Designing a nanobody against L-rhamnose mutarotase

A surface rich in charged side chains and exposed backbone is already well served by water, so a binder has to replace the hydrogen bonds that it displaces. That was the problem at this site on L-rhamnose mutarotase from Bacteroides thetaiotaomicron, where a helix and its flanking loops presented a polar, largely acidic face.

The target sequence was: MKREAFKMYLKPGYEAEYEKRHAAIWPELKALLSKNGVSDYSIYWDKETNILFAFQKTEGEGGSQDLGNTEIVQKWWDYMADIMEVNPDNSPVSIPLPEVFHMD

The starting binder, a nanobody (VHH), was: EVQLVESGGGLVQPGGSLRLSCAASGFTISEYSMSWVRQAPGKGLEWIGRIYTDGDTYYNPSLESLVTISRDNSKNTLYLQMNSLRAEDTATYYCARKKESGSYPGGNYLGYWGQGTTVTVSS

In silico complex, binder last:
Amino acid sequence: MKREAFKMYLKPGYEAEYEKRHAAIWPELKALLSKNGVSDYSIYWDKETNILFAFQKTEGEGGSQDLGNTEIVQKWWDYMADIMEVNPDNSPVSIPLPEVFHMD
Amino acid sequence: EVQLVESGGGLVQPGGSLRLSCAASGFTISEYSMSWVRQAPGKGLEWIGRIYTDGDTYYNPSLESLVTISRDNSKNTLYLQMNSLRAEDTATYYCARKKESGSYPGGNYLGYWGQGTTVTVSS
Repeated sequence: MKREAFKMYLKPGYEAEYEKRHAAIWPELKALLSKNGVSDYSIYWDKETNILFAFQKTEGEGGSQDLGNTEIVQKWWDYMADIMEVNPDNSPVSIPLPEVFHMD
Repeated sequence: EVQLVESGGGLVQPGGSLRLSCAASGFTISEYSMSWVRQAPGKGLEWIGRIYTDGDTYYNPSLESLVTISRDNSKNTLYLQMNSLRAEDTATYYCARKKESGSYPGGNYLGYWGQGTTVTVSS
């Protein structure tokens, strides 16, 4: 089980919409994430910067951001792209964060 | 060899319509999601929309009422129908296909691009 962290960028004014969409996360997307070993997935919003900090545990070689070759993940990214900063292919701008400390 | 060739660009008046084509060769377009992207002069790339292998389409919300993506699998051709065109829609329009493999962290998933076709909206 590996711990992974990354950050993404929310457009100003969309924090409530971001939360609303994730409260209604597509069951197929949730199932795909679980099937691929993603658990303990939390996303925190920093209101001063509009940065979203994401944390997850993974059982495999990759996490949620490595599933972009699946159509369901790409569809979720297309759906979310109007409220986030994205690359030209509509994937979220996503920056991995190295772990610098962990305590059980 | 994967190739994408856009056509159908040109000069159109505001309020007009235009249909762009993207002829694909070297792969079967129904086996990959396909995208349209544009670049206005002096601007960055702007994603227009995507058609998935199952036929579902997703659009940039700012363009959703103006554009329709379709394909003709028998001709291996992707289309972009644009309506109610405005001067701000002046751009070079590209079709693109995602890369075949790999992890996409921080992702640029569009690995194959055409040369583009230019649309100018002007009176």

Nothing was measured in a laboratory: both the structures and the effects of mutations were computed predictions. Each variant was made from the best design so far and compared with it. Residues are numbered sequentially along each chain, not by an antibody scheme, and belong to the binder unless marked as the target's.

1. For G107T with Y109T, the prediction was a neutral change. In CDR3, the G107 backbone had hydrogen-bonded to target S91, while Y109 had rested against target G68 and W77 and hydrogen-bonded to target Q65 and D89. Both threonines only grazed the target. New contacts from K98 to target G68 and N69 may have offset the loss, and the starting design was retained.

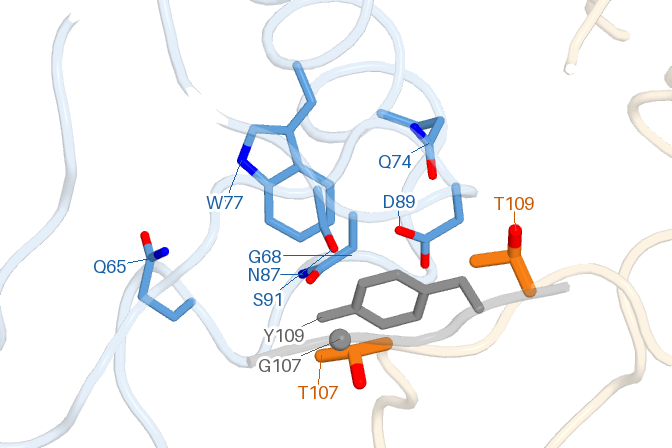
G107T and Y109T, with old side chains in gray, new ones in orange and target residues, including Q65, W77, D89 and S91, in blue. Dashes in these pictures mark polar contacts in a single prediction; the text follows the consensus of the predictions, so the two can differ.

2. When D54Y was modeled, the complex was greatly destabilized. D54, in CDR2, had formed a salt bridge with target K75 while lying near the like charge of target E71. Tyrosine removed both the attraction and the repulsion, and added bulk. The lost bridge or crowding may have been responsible, but no reliable binding geometry emerged to settle the matter.

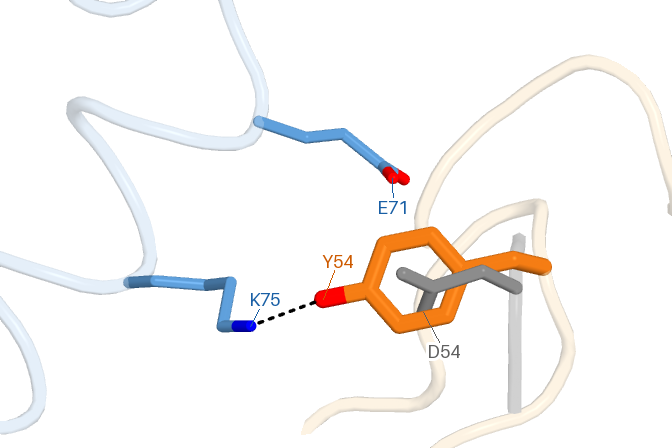
D54Y beside target E71 and K75.

3. Introducing S103N and Y109R into CDR3 probably lowered the predicted affinity. Position 103 made no consistent contact before or after. R109 only brushed target D89, giving up the tyrosine's contacts with target Q65, G68 and W77, although P105 and G106 reached target P96 and S94, respectively. Simply placing a positive charge near an acid was apparently not enough, and the pair was dropped.

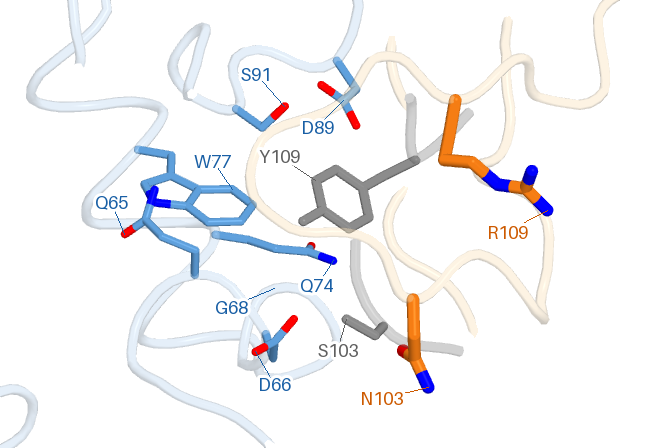
Y109R and S103N among target residues including Q65, D66, W77 and D89.

4. The predicted result for Y52K was a large setback. This CDR2 tyrosine had lain along the target helix at E71, Q74 and K75, hydrogen-bonding to its backbone and to target D78. With lysine, the binder could not be placed with confidence. A flexible, charged chain presumably could not replace a ring that supplied both a broad surface and a well-positioned hydroxyl.

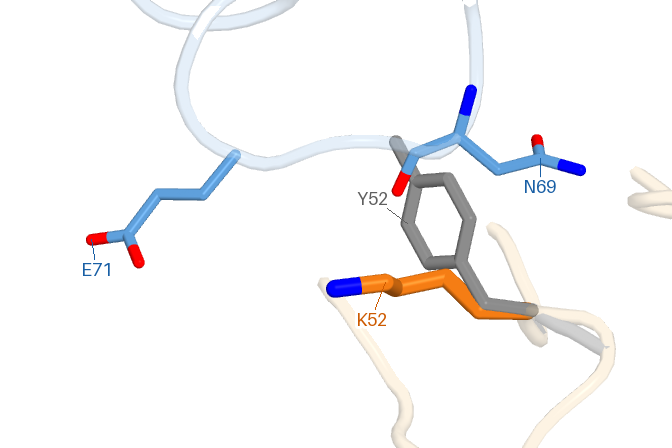
Y52K near target N69 and E71, with the old binder laid onto the new pose.

5. When S33A, D56S, K98A and S103T were modeled together, the complex was destabilized. D56, in CDR2, had formed a salt bridge with target K75, and K98, in CDR3, had hydrogen-bonded to the backbone of target N69. The two original serines had made little or no contact. Losing the bridge was a plausible cause, but with several mutations and no dependable structure, none could be singled out.

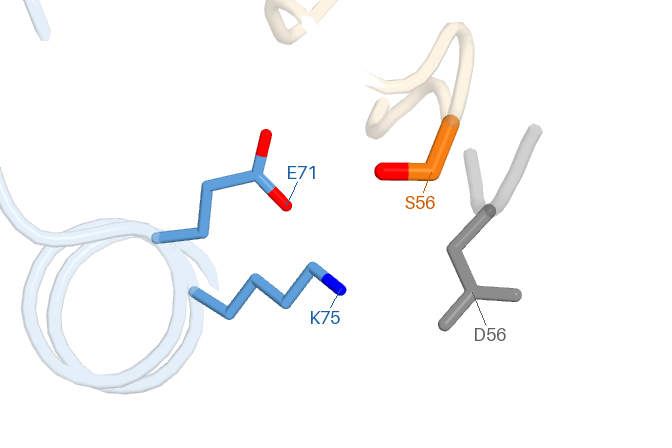
D56S with target E71 and K75.

6. Introducing Y104L into CDR3 left the predicted affinity about the same. The tyrosine had leaned on target G68 and N69, whereas leucine found no lasting partner. Nearby, P105, G106 and N108 picked up contacts with target Q65, S91 and G68, respectively, suggesting that the loop could compensate. The mutation was not kept.

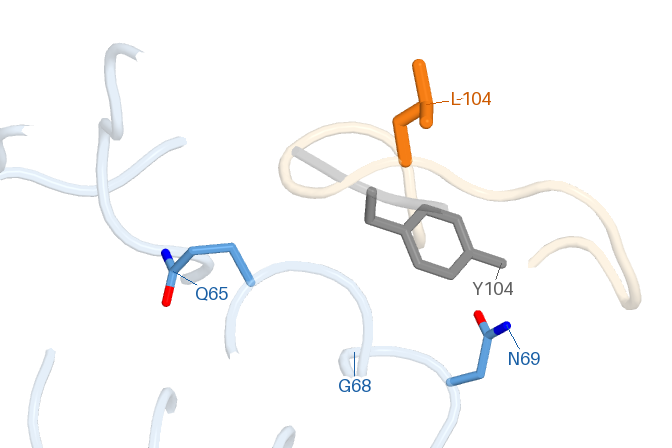
Y104L near target Q65, G68 and N69.

7. For S33A, the prediction was a slight improvement. The CDR1 serine had skimmed target E71, and alanine lightly touched both target E71 and Q74. Elsewhere, Y109 gained packing against target P88, and Y104 lost it against target N69. These small shifts did not clearly explain the gain, but the variant became the best design so far.

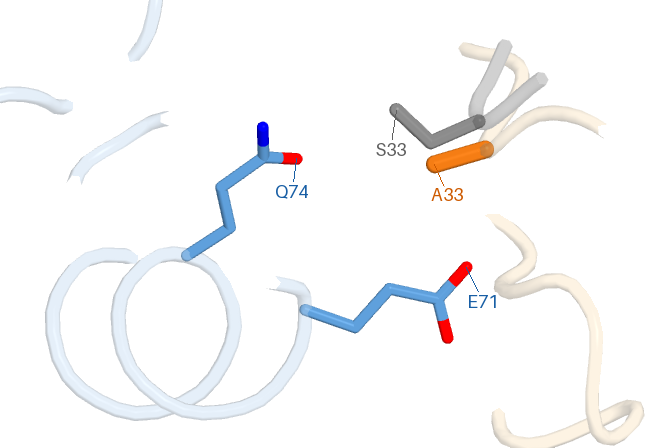
S33A beside target E71 and Q74.

8. When I29V, Y58R, K98A and L110F were modeled, the complex was stabilized. In CDR2, Y58 had contacted target K75 and D78, and arginine now lay against D78 alone, bringing a positive charge to that acid. In CDR3, F110 reached target D89, where leucine had made no regular contact. K98A gave up a salt bridge that the lysine had by then formed with target D89, and position 29 in CDR1 stayed out of contact. The backbone of E100 also gained a hydrogen bond to target N69. This variant alone could not apportion the credit, and all four mutations were carried forward.

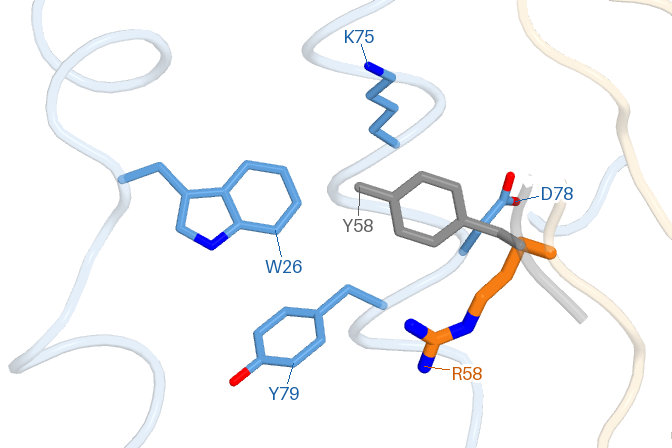
Y58R with target W26, K75, D78 and Y79.

9. Introducing Y52H and Y109L sharply lowered the predicted affinity. Y52 had held the target helix at E71, K75 and D78, while Y109 had spanned target Q65, G68, W77, D89 and S91. No trustworthy arrangement of the complex remained. Since the earlier replacement of Y52 had been more damaging than those of Y109, the smaller histidine ring was the likelier culprit, though it was not tested alone.

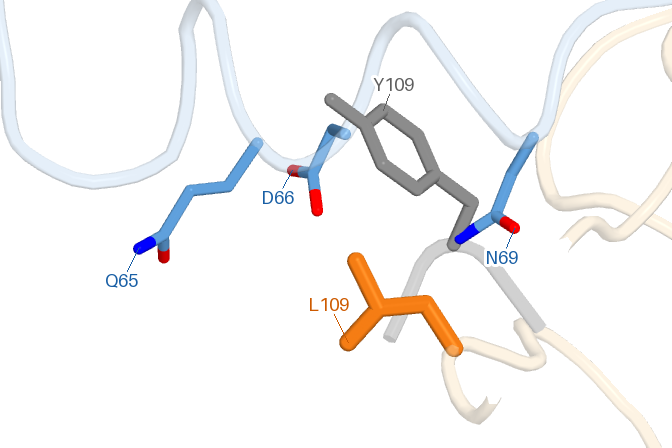
Y109L near target Q65, D66 and N69, with the old binder superimposed on the new pose.

10. The predicted result for K99G with Y104S was an improvement. Both original CDR3 residues had made only glancing contacts, and their replacements added none. However, G102 now formed backbone-to-backbone hydrogen bonds with target L67 and G68, A98 settled against target N69, and D54 no longer sat close to target E71. Smaller side chains and the flexibility of glycine may have let CDR3 approach the target loop more closely. Both mutations were kept.

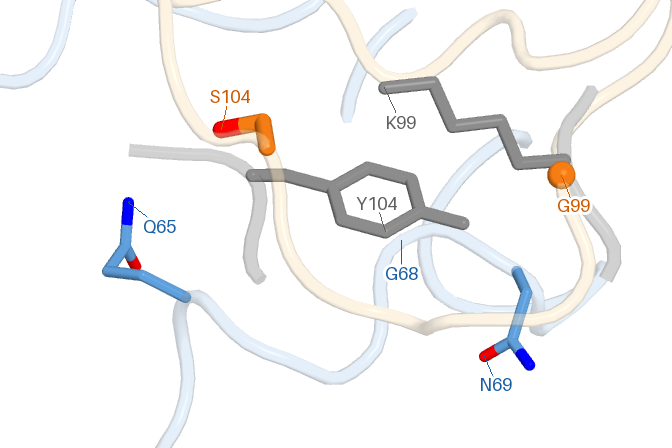
Y104S and K99G near target Q65, G68 and N69.

11. When V29I and M34I were modeled, the complex was essentially unaffected. Neither CDR1 position engaged the target before or after, and both remained hydrophobic, which probably explained the indifference. The best design so far stayed as it was.

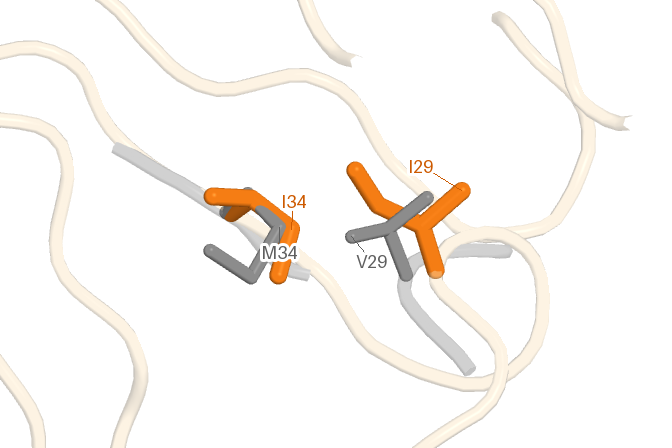
V29I and M34I, with no target residue close enough to be drawn.

12. Introducing S103K and P105T into CDR3 slightly raised the predicted affinity. S103 had hydrogen-bonded to target D66, and the longer lysine both lay against that acid and formed a salt bridge with it. Position 105 remained out of contact. The charge pair was the more obvious explanation, although removing proline could also have relaxed the loop. Both mutations were carried forward.

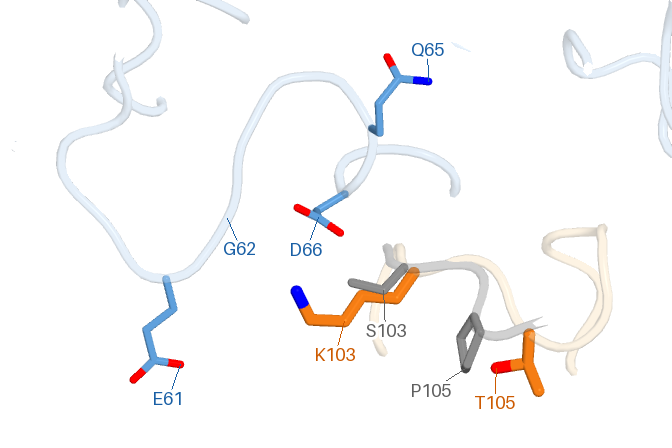
S103K and P105T with target E61, G62, Q65 and D66.

13. For E100S with N108R, both in CDR3, the prediction was a setback. S100 preserved the backbone hydrogen bond to target N69, but R108 lost the asparagine's packing against target D89. The hydrogen bonds from G102 to target G68 and from R58 to target D78 also disappeared, and these losses apparently outweighed a new salt bridge between K103 and target E61. The pair was discarded.

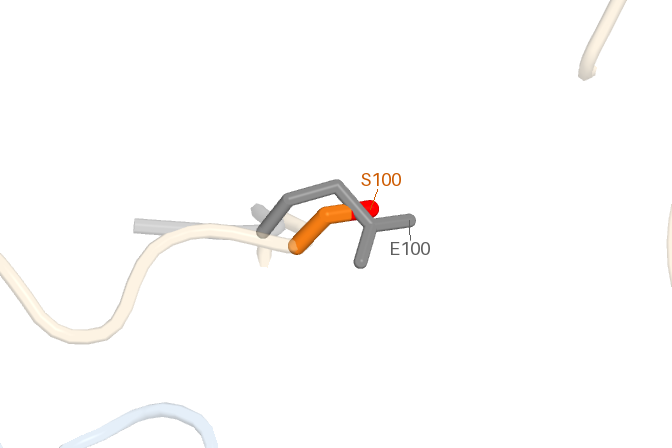
E100S, with no target residue near enough to appear.

14. When R58Y, G99K, K103N and F110L were modeled, the complex was greatly destabilized. Y58 lay against target K75, D78 and Y79 but lacked the hydrogen bond that arginine had been making to the backbone of target D78. N103 lost the salt bridge with target D66, L110 lost contact with target D89, and K99 found no partner. The binder shifted on the target, and any of these changes could have contributed. None was kept.

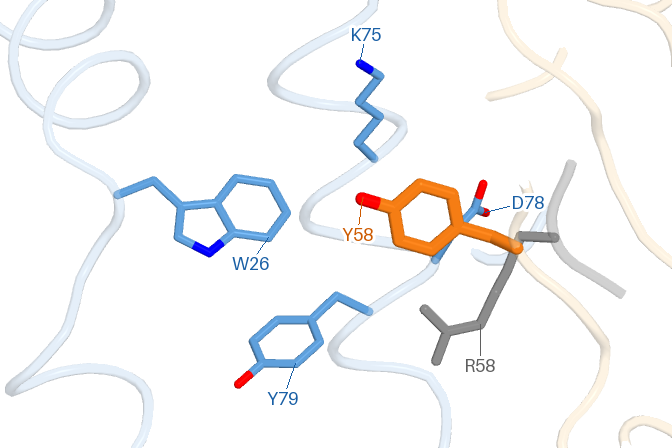
R58Y among target W26, K75, D78 and Y79.

15. Introducing M34I and A98P kept the predicted affinity about level. Position 34 again made no contact, and proline rested against target N69 as alanine had, suggesting that either compact residue fitted there. Added contacts elsewhere, including framework W47 against target P88, brought no clear benefit, and the variant was not adopted.

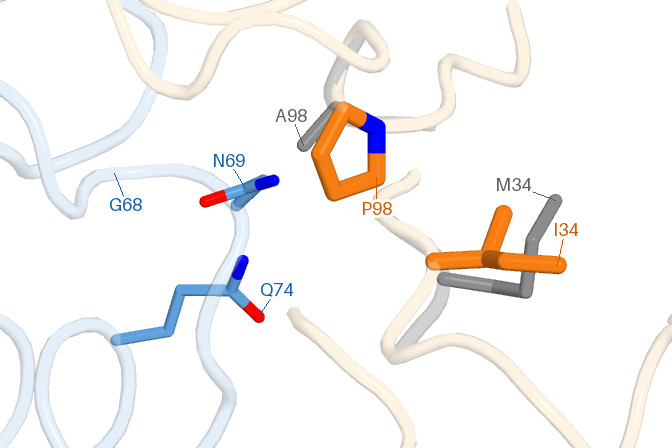
A98P and M34I with target G68, N69 and Q74.

16. The predicted result for R58Y alone was a large setback. Tyrosine packed against target K75 and D78 but lost the hydrogen bond to the latter's backbone. The binder shifted, separating W47 from target D89, and A98 and E100 from target N69. This reversal isolated the value of R58, which appeared to hold the binder in an orientation that also served CDR3. Arginine was retained.

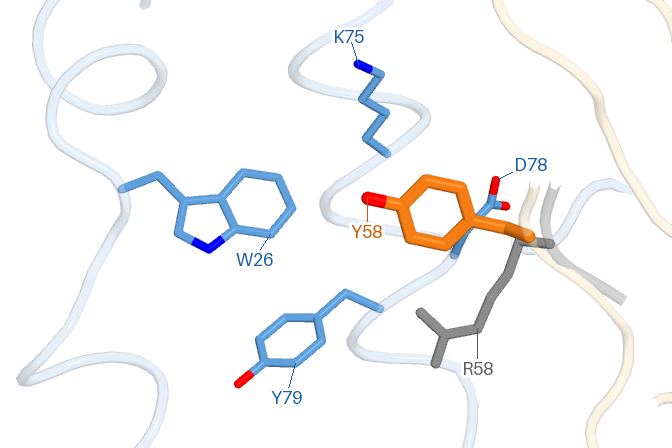
R58Y beside target W26, K75, D78 and Y79.

The best design overall was variant 12, which was predicted to bind far better than the start. It carried I29V, S33A, Y58R, K98A, K99G, S103K, Y104S, P105T and L110F.

Its sequence was: EVQLVESGGGLVQPGGSLRLSCAASGFTVSEYAMSWVRQAPGKGLEWIGRIYTDGDTRYNPSLESLVTISRDNSKNTLYLQMNSLRAEDTATYYCARAGESGKSTGGNYFGYWGQGTTVTVSS

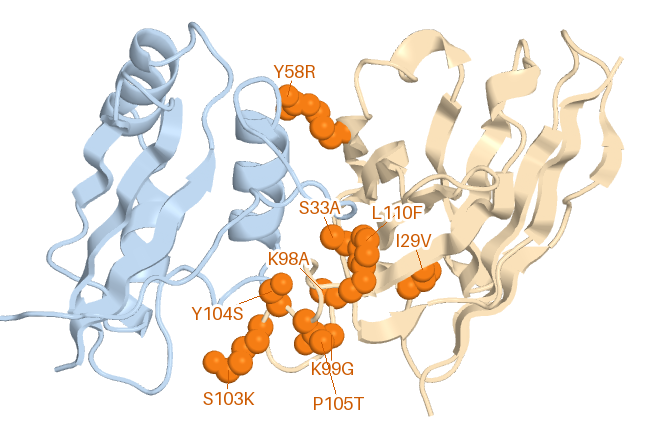
The whole final complex, with the target in pale blue, the binder in pale orange and side chains that differ from the start as orange spheres.

Against the target helix, the predictions favored a grip centered on target D78, with tyrosine at binder position 52, arginines at 50 and 58, and framework W47 alongside. T53 added hydrogen bonds to target E71. Single mutations supported the choices at 52 and 58, whereas the roles of W47, R50 and T53 rested on modeled contacts alone.

Against the target loops, the predictions favored a CDR3 with small residues at 98, 99 and 104 and a backbone able to hydrogen-bond to target L67, G68 and N69. They also favored lysine at 103 facing target D66 and phenylalanine at 110 against target D89, although all of these arrived in combinations. Tyrosine at 109 made broad contacts, but threonine was tolerated there together with G107T.

The changes to avoid, according to the predictions, were replacing Y52 with lysine and putting tyrosine at 54 or 58. Extra positive charge was no general remedy on this acidic surface: it was favored where the side chain reached a specific partner and the surrounding backbone contacts survived.